# Residue replacements in a minibinder against Tegumental protein

Target, Tegumental protein: MSRSEVEVLKSDMPTEMKNFIIDQVDDTLREYNADSSRPIKLESLVTQLGRTLKQRYEGVWQVVILTGSYSAFSAYTPERLFHFKFGRFVVLVWQSSTY

Starting binder: SYSVEDLIKIAFLISKKLNVSSYLYADDPPVLKIEVENKSGNELYVFLRLKDNKLYIAEKYEDGYEDDDFEEVESVEEALELALEIIKEFLEEN

This is the structural model for those sequences.
Amino acid sequence: MSRSEVEVLKSDMPTEMKNFIIDQVDDTLREYNADSSRPIKLESLVTQLGRTLKQRYEGVWQVVILTGSYSAFSAYTPERLFHFKFGRFVVLVWQSSTY
Amino acid sequence: SYSVEDLIKIAFLISKKLNVSSYLYADDPPVLKIEVENKSGNELYVFLRLKDNKLYIAEKYEDGYEDDDFEEVESVEEALELALEIIKEFLEEN
């Protein structure tokens, strides 16, 4: 398992949950990093990650996958924020409060 | 001028006020998709799109859009206000 493409920017999340998210991103985004000419179809991948997190960890999730740098500075559920780079992609995942 | 960080701010503000999922992705152009399910199991999708330094909103009842679905908004504040209004009305009707 190659984690050399992952650069953690901010982490407030259990290790097993972070590893799960990294594995999901690695499975789906690796081909885009390997072939930059490939048309990007991130909408379904981003939605699938959010729905997978809801199924596995419950709660309501927000998922952002963009290229280039960006800042995240707002409220989130403690232990439920992960911001990292995977190659040219910058991934931000956080959980909203559940009721 | 608008940036993708404006879409991120909208996602944070909506997630703070309402318990709904949102997805922001780097397709061309960038799109924020807000997914809402009411108590009856019906679905609402609000799309916010940044294109050619303009911001657009679309209200849909299926997971997808066409270019003609989008209406231009004049500010981040207007986009947020419209999205919140659409979502709140949808949740309150059911």
């Amino acid at each position: 398992m190659s984690r050399s493409e992952v650069e953690v920017l901010k982490s407030d999340m259990p290790t097993e949950m972070k590893n799960f998210i990294i594995d999901q991103v690695d499975d789906t985004l690796r081909e885009y990093n390997a072939d930059s000419s490939r048309p990007i179809k991130l909408e379904s991948l981003v939605t699938q990650l959010g729905r997978t997190l809801k199924q596995r960890y419950e709660g309501v999730w927000q998922v952002v996958i963009l290229t280039g740098s960006y800042s995240a500075f707002s409220a989130y559920t403690p232990e439920r924020l992960f911001h990292f780079k995977f190659g040219r992609f910058v991934v931000l995942v956080w959980q909203s409060s559940t009721y | 001028s608008y940036s993708v960080e404006d879409l991120i701010k909208i996602a944070f503000l909506i997630s703070k006020k309402l318990n709904v999922s949102s997805y922001l992705y780097a397709d061309d152009p960038p799109v924020l998709k807000i997914e809402v399910e009411n108590k009856s199991g019906n679905e609402l999708y609000v799309f916010l799109r940044l294109k050619d330094n303009k911001l657009y909103i679309a209200e849909k009842y299926e997971d997808g859009y066409e270019d003609d679905d989008f209406e231009e908004v004049e500010s981040v504040e207007e986009a947020l206000e419209l999205a919140l209004e659409i979502i709140k009305e949808f949740l309150e009707e059911n």

All structures and outcomes here come from a predictive model, and none has been confirmed by experiment.

## Variant 1

Binder N19 sits in a loop against target V60. What follows from N to K at position 19?

Prediction: The variant ranks far higher than the start and becomes the working design. K19 rests against target T98 instead, and binder S21 gains a hydrogen bond to the backbone of target W61, although binder S15 loses its bond to target W94. The longer side chain may help seat the loop and the adjoining strand.

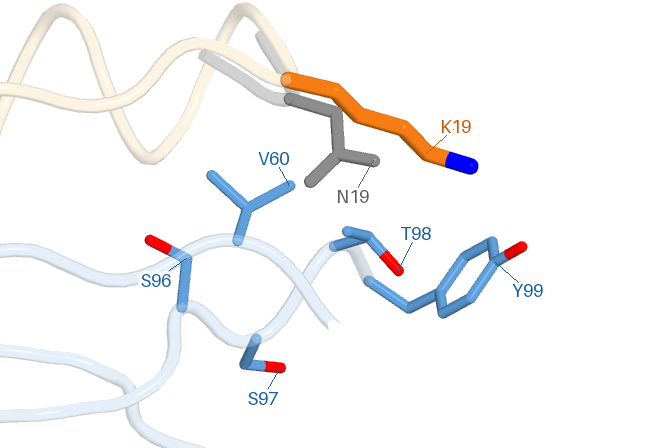
N to K at position 19, with the old side chain gray, the new one orange, and target residues including V60 and T98 blue. Here and below, any dashes link polar atoms that lie close in one sampled model; some don't hold up in repeat predictions, and the text doesn't count them.

## Variant 2

On the binder's first strand, Y25 touches target L42, E43 and V46, while binder loop residue D63 forms a salt bridge with target R51 near E43. How do Y to R at position 25 and D to Q at position 63 fare together?

Prediction: Binding is far less likely, by the model, than for the working design, and both replacements are dropped. The binder cannot be placed reliably. Losing either the aromatic packing or the salt bridge could be responsible.

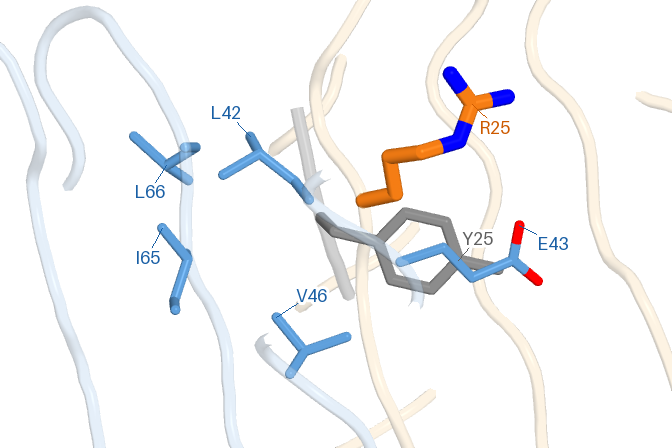
Y to R at position 25, with target L42, E43 and V46.

## Variant 3

Binder L24, in the first strand, pairs through its backbone with target V63 and I65 and lies against V64 and L66. What does L to F at position 24 do?

Prediction: It ranks lower, so leucine stays. F24 keeps the same partners, but binder V4 and I8 lose touch with target L66. The larger ring probably crowds the place where the binder's first helix meets the target.

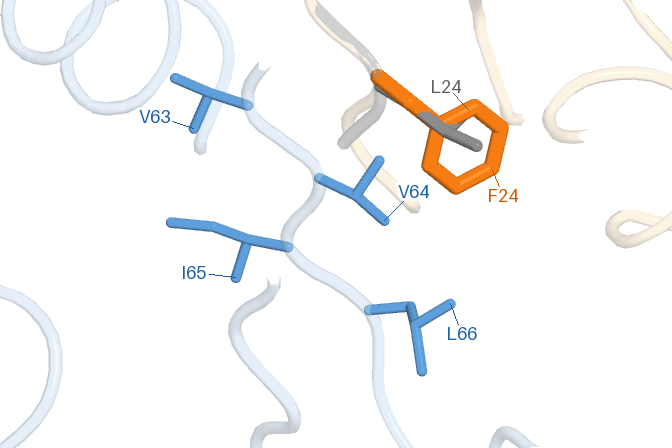
L to F at position 24, beside target V63, V64, I65 and L66.

## Variant 4

Binder Y25 lies against target L42, E43 and V46. What happens when Y to F at position 25 removes its hydroxyl?

Prediction: The ranking is essentially unchanged, and the working design keeps tyrosine. Phenylalanine reaches the same residues, which suggests that the ring supplies the useful contact.

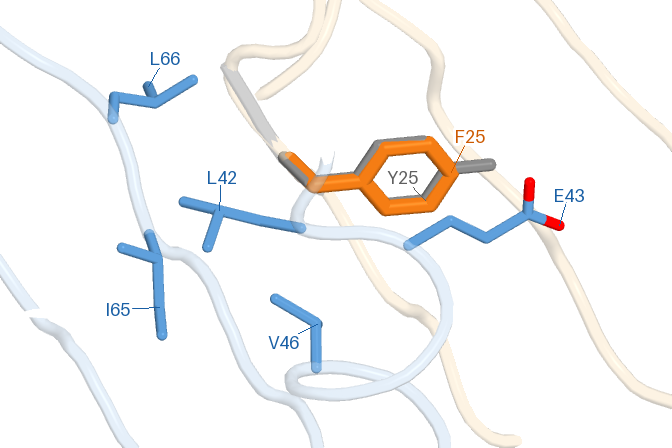
Y to F at position 25, near target L42, E43 and V46.

## Variant 5

Binder S21, in the first strand, hydrogen bonds to the backbone of target W61. How does S to D at position 21 compare?

Prediction: The design ranks far lower and is set aside. D21 keeps that bond and adds a salt bridge to target K54, yet binder I8 and Y23 lose contact with target L66 and V63, respectively. The salt bridge may not repay the cost of drawing a charged group out of water.

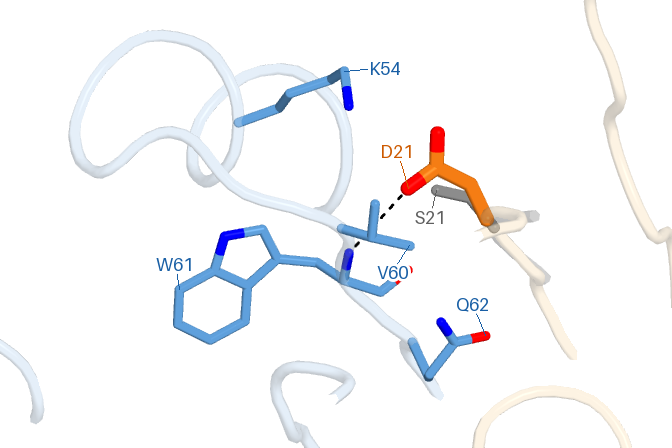
S to D at position 21, with target K54 and W61.

## Variant 6

In the binder's first helix, V4 touches target L66. What is the effect of V to I at position 4?

Prediction: The two rank about level, and valine remains. Isoleucine also touches target L66, and its extra carbon finds no new partner.

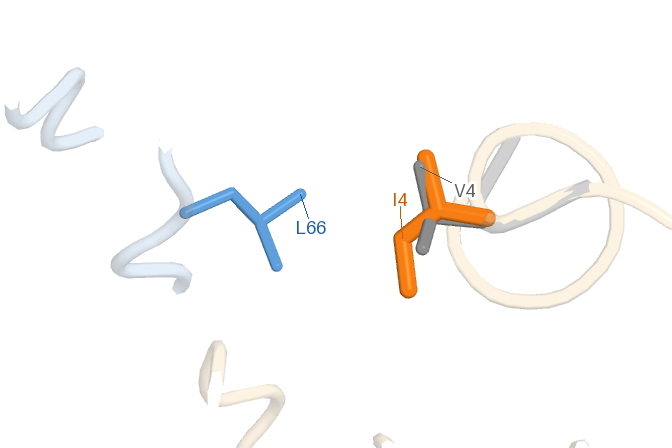
V to I at position 4, beside target L66.

## Variant 7

Binder loop residue D27 touches target K41 and hydrogen bonds to the backbone of L42 and E43, close to the negative charge of E43. What comes of D to L at position 27?

Prediction: By the model, this variant is far less likely to bind, so aspartate stays. L27 meets target T67 instead, and binder A26 loses its backbone pairing with target I65 and its contact with L66. Aspartate's hydrogen bonds apparently secure this end of the strand, outweighing the nearby like charge.

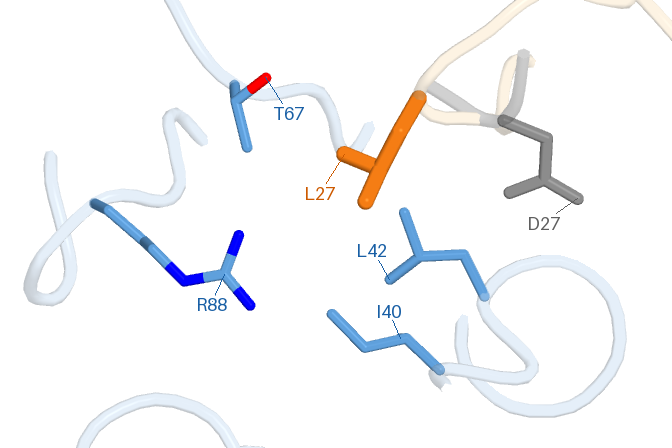
D to L at position 27, with the old binder overlaid on the new pose near target L42 and T67.

## Variant 8

Binder L24 pairs with the target strand at V63 and I65 and touches V64 and L66. Where does L to H at position 24 rank?

Prediction: Far lower, and it is not kept. H24 only grazes target V46 and V63, and its backbone pairing disappears. A rigid, polar ring seems to fit this space poorly, displacing the strand.

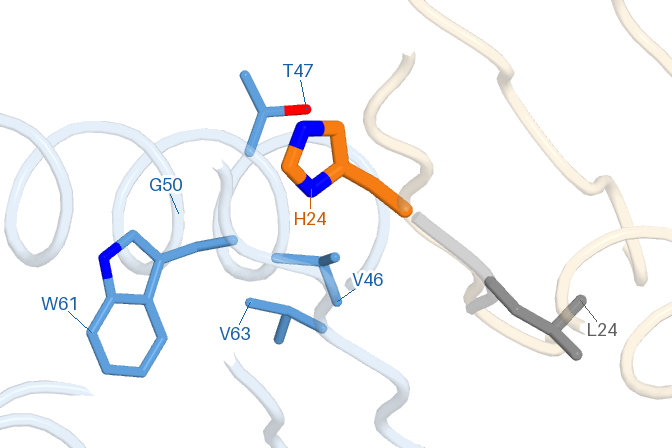
L to H at position 24, with the old binder superimposed on the new pose near target V46 and V63.

## Variant 9

The ring of binder Y25 contacts target L42, E43 and V46. What does Y to K at position 25 bring?

Prediction: The ranking falls sharply, and tyrosine is retained. The model finds no dependable arrangement for the complex. Since phenylalanine is tolerated, this largely nonpolar patch appears to favor an aromatic ring over a flexible, charged chain, despite target E43 nearby.

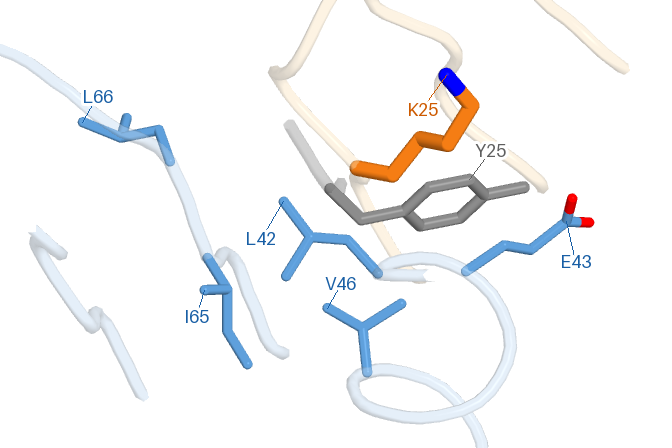
Y to K at position 25, with target L42, E43 and V46.

## Variant 10

From the first helix, binder F12 rests on target F73, L92 and W94. How does F to N at position 12 fare?

Prediction: It ranks higher, and N12 joins K19 in the working design. Asparagine still touches target W94 and hydrogen bonds to the backbone of F73. A small amide may suit this site because it satisfies an exposed backbone group, which a phenyl ring cannot do.

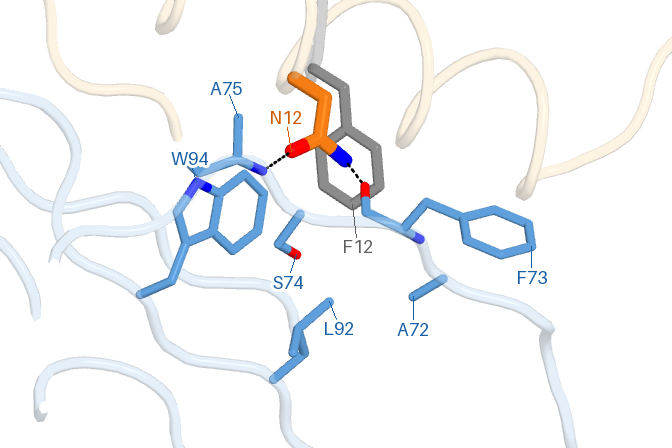
F to N at position 12, among target F73, L92 and W94.

## Variant 11

The backbone of binder loop residue V20 hydrogen bonds to target Q62, and binder S21 bonds to the backbone of target W61. What follows from V to L at position 20 with S to R at position 21?

Prediction: The pair ranks far lower and is discarded. Those bonds vanish, L20 merely brushes target V60 and Q62, and R21 sits near the positive target K54. Charge repulsion is plausible, but the larger leucine could also disturb the loop.

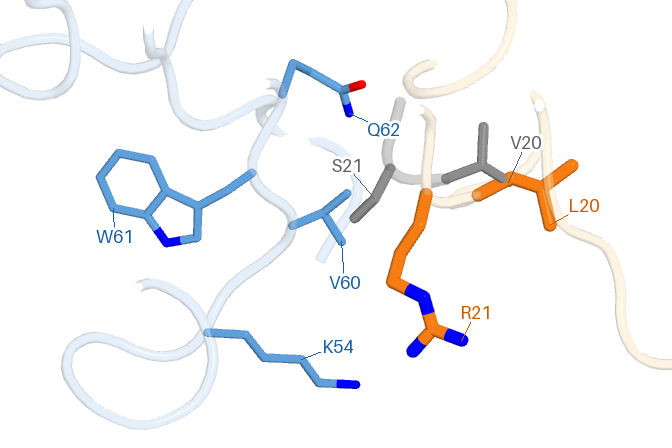
V to L at position 20 and S to R at position 21, with target K54, V60, W61 and Q62.

## Variant 12

Binder helix residue E5 touches target Y70 and bonds to the backbone of S71, while binder L24 lies along target V63 to L66. What happens with E to N at position 5 and L to N at position 24?

Prediction: The ranking hardly moves, and neither is adopted. N5 preserves glutamate's contacts, and N24 keeps the strand pairing and target V64, though not L66. Compact size may matter more than hydrophobicity at position 24, although the replacements could offset each other.

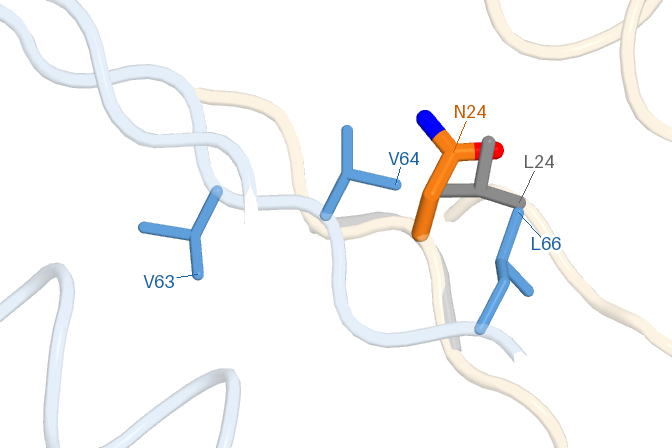
L to N at position 24, beside target V63, V64 and L66.

## Variant 13

Binder S15, in the first helix, touches target Q62, and binder D63 pairs with target R51. How do S to D at position 15 and D to E at position 63 compare?

Prediction: Modelled binding becomes far less likely, so both are dropped. D15 hydrogen bonds to target Q62 and S96, E63 keeps the salt bridge, and binder D27 loses its bond to the backbone of target E43. These contacts do not readily explain so large a fall.

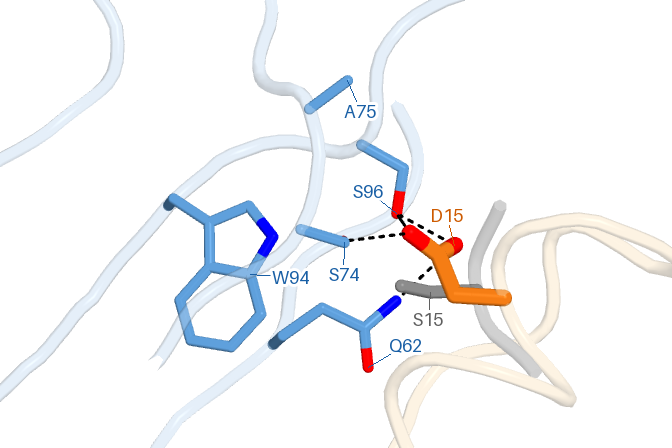
S to D at position 15, near target Q62 and S96.

## Variant 14

Binder R49, in the third strand, has no lasting contact with the target. What does R to M at position 49 do?

Prediction: The variant ranks lower, and arginine stays. Methionine makes no consistent target contact either, so the interface offers no explanation. An effect on the binder's own fold is possible.

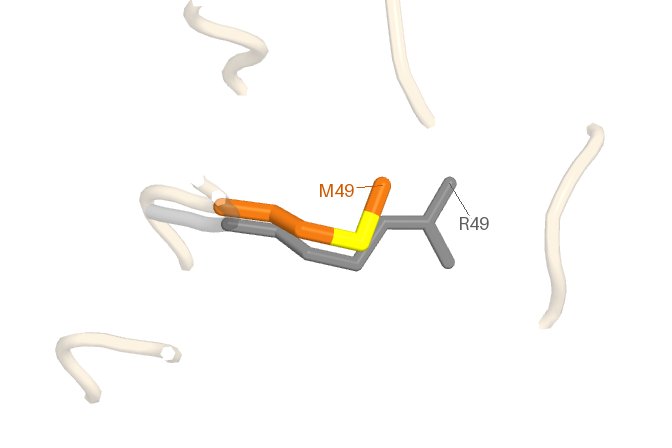
R to M at position 49, with no target residue close enough to draw.

## Variant 15

Binder E5 meets target Y70 and S71, and binder L24 pairs with target V63 and I65. What comes of E to L at position 5 with L to R at position 24?

Prediction: This combination ranks far lower and is not carried forward. The binder shifts, with R24 leaving its strand partners for target V46, T47, G50 and W61, while L5 retains only Y70. Given the phenylalanine and histidine results, arginine is probably too large here, though L5 may contribute.

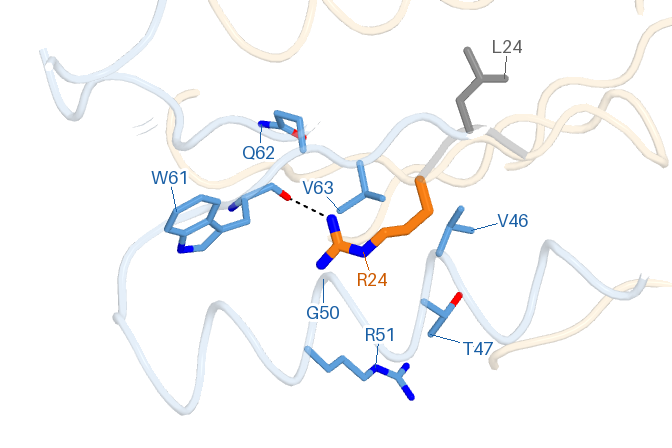
L to R at position 24, with target V46, T47, G50 and W61.

## Variant 16

Binder K9, in the first helix, makes no persistent target contact, and binder S21 bonds to the backbone of target W61. Where does K to E at position 9 with S to M at position 21 rank?

Prediction: Higher, and both enter the working design. M21 nestles among target G50, K54, V60 and W61, and binder S22 gains backbone pairing with W61. E9 still has no regular target partner. A long, uncharged side chain plausibly fills the site at position 21, but neither replacement is tested alone.

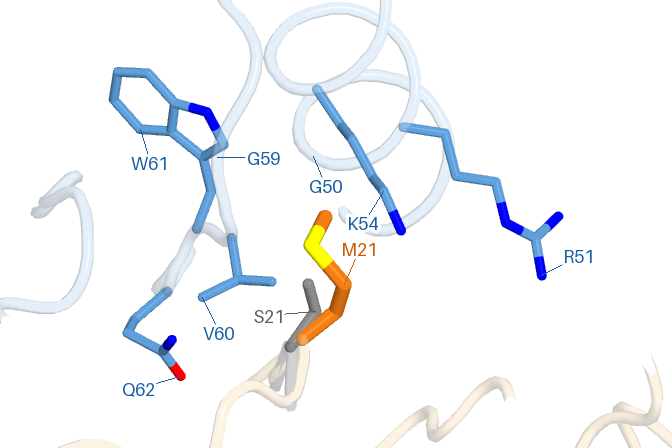
S to M at position 21, among target G50, K54, V60 and W61.

## Variant 17

Binder S15 touches target Q62, and binder Y25 covers target L42, E43 and V46. What is the effect of S to Q at position 15 with Y to I at position 25?

Prediction: The model makes binding far less likely, and the working design stands. Q15 adds a hydrogen bond to target S96, but I25 misses V46, and binder V4 and E5 lose their target contacts. Loss of the ring, added bulk at position 15, or both may account for this.

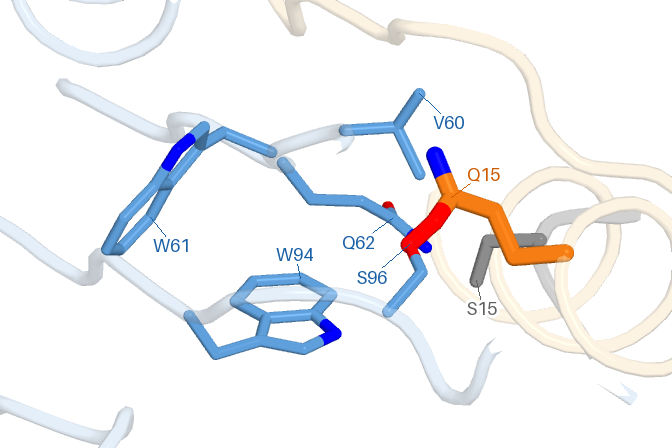
S to Q at position 15, beside target Q62 and S96.

## Variant 18

Binder K19 now lies against target V60. How does K to F at position 19 fare?

Prediction: It ranks about the same, so lysine remains. F19 spreads across target G59, V60, S96 and T98, while binder E5 and N12 lose bonds to the backbone of target S71 and A75, respectively. Gains and losses may cancel, and a positive charge seems unnecessary here.

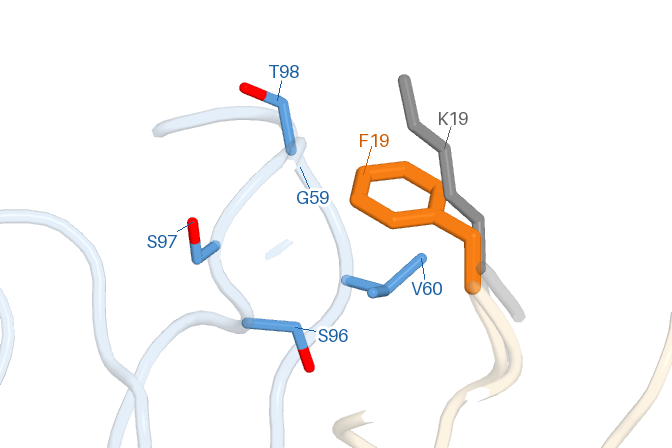
K to F at position 19, with target G59, V60, S96 and T98.

## Variant 19

Binder V4 contacts target L66 from early in the first helix. What follows from V to P at position 4?

Prediction: There is no appreciable change in rank, and valine is kept. P4 still touches target L66, as binder I8 now does too, while binder N12 loses its bond to target F73. Proline is often tolerated near the start of a helix, which may apply here.

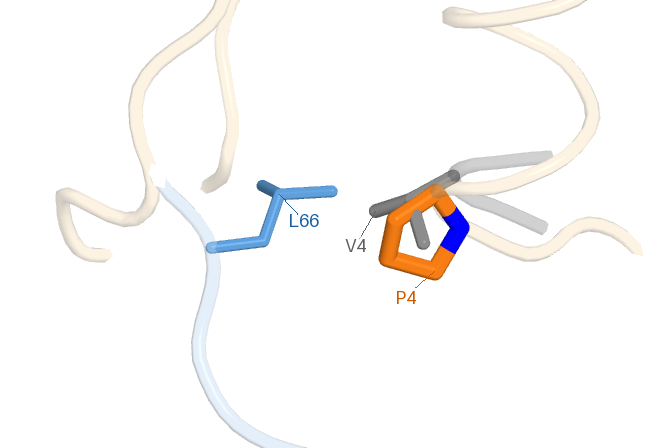
V to P at position 4, next to target L66.

## What the target wants from a binder

The best design is variant 16, which ranks far higher than the start and has a confidently predicted interface. It carries K to E at position 9, F to N at position 12, N to K at position 19 and S to M at position 21.

Final binder: SYSVEDLIEIANLISKKLKVMSYLYADDPPVLKIEVENKSGNELYVFLRLKDNKLYIAEKYEDGYEDDDFEEVESVEEALELALEIIKEFLEEN

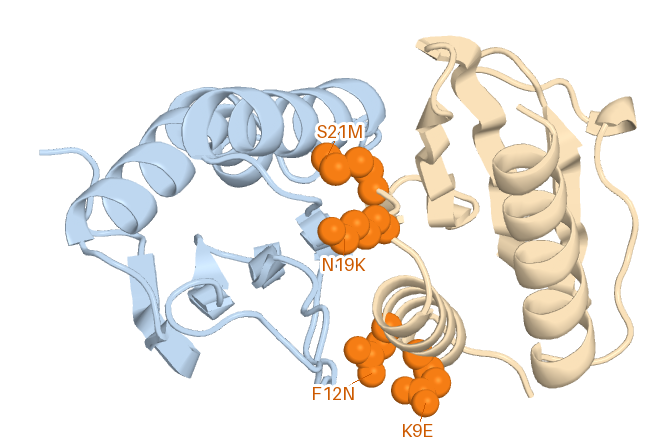
The final complex, with the target pale blue, the binder pale orange and side chains that differ from the start as orange spheres.

The predictions favor a binder strand whose backbone, at S22, L24 and A26, pairs with target W61, V63 and I65. Along it they favor an uncharged residue such as methionine at position 21, a compact one such as leucine at 24 and an aromatic ring at 25, followed by aspartate at 27 to hold the target's backbone. Binder Y23, K33, E35 and D63 meet the target's helix, though none is varied alone.

On the binder's helix and following loop, the model prefers asparagine to phenylalanine at position 12 and accepts lysine or phenylalanine at 19. Position 4 tolerates valine, isoleucine or proline. Serine is the cautious choice at 15, where larger residues appear only in pairs that rank far lower.

The predictions argue against charge at binder positions 21 and 25, bulky side chains at 24, leucine at 27 and methionine at 49. An added salt bridge or hydrogen bond does not by itself signal a higher rank, so each gain is best weighed against what the rest of the interface loses.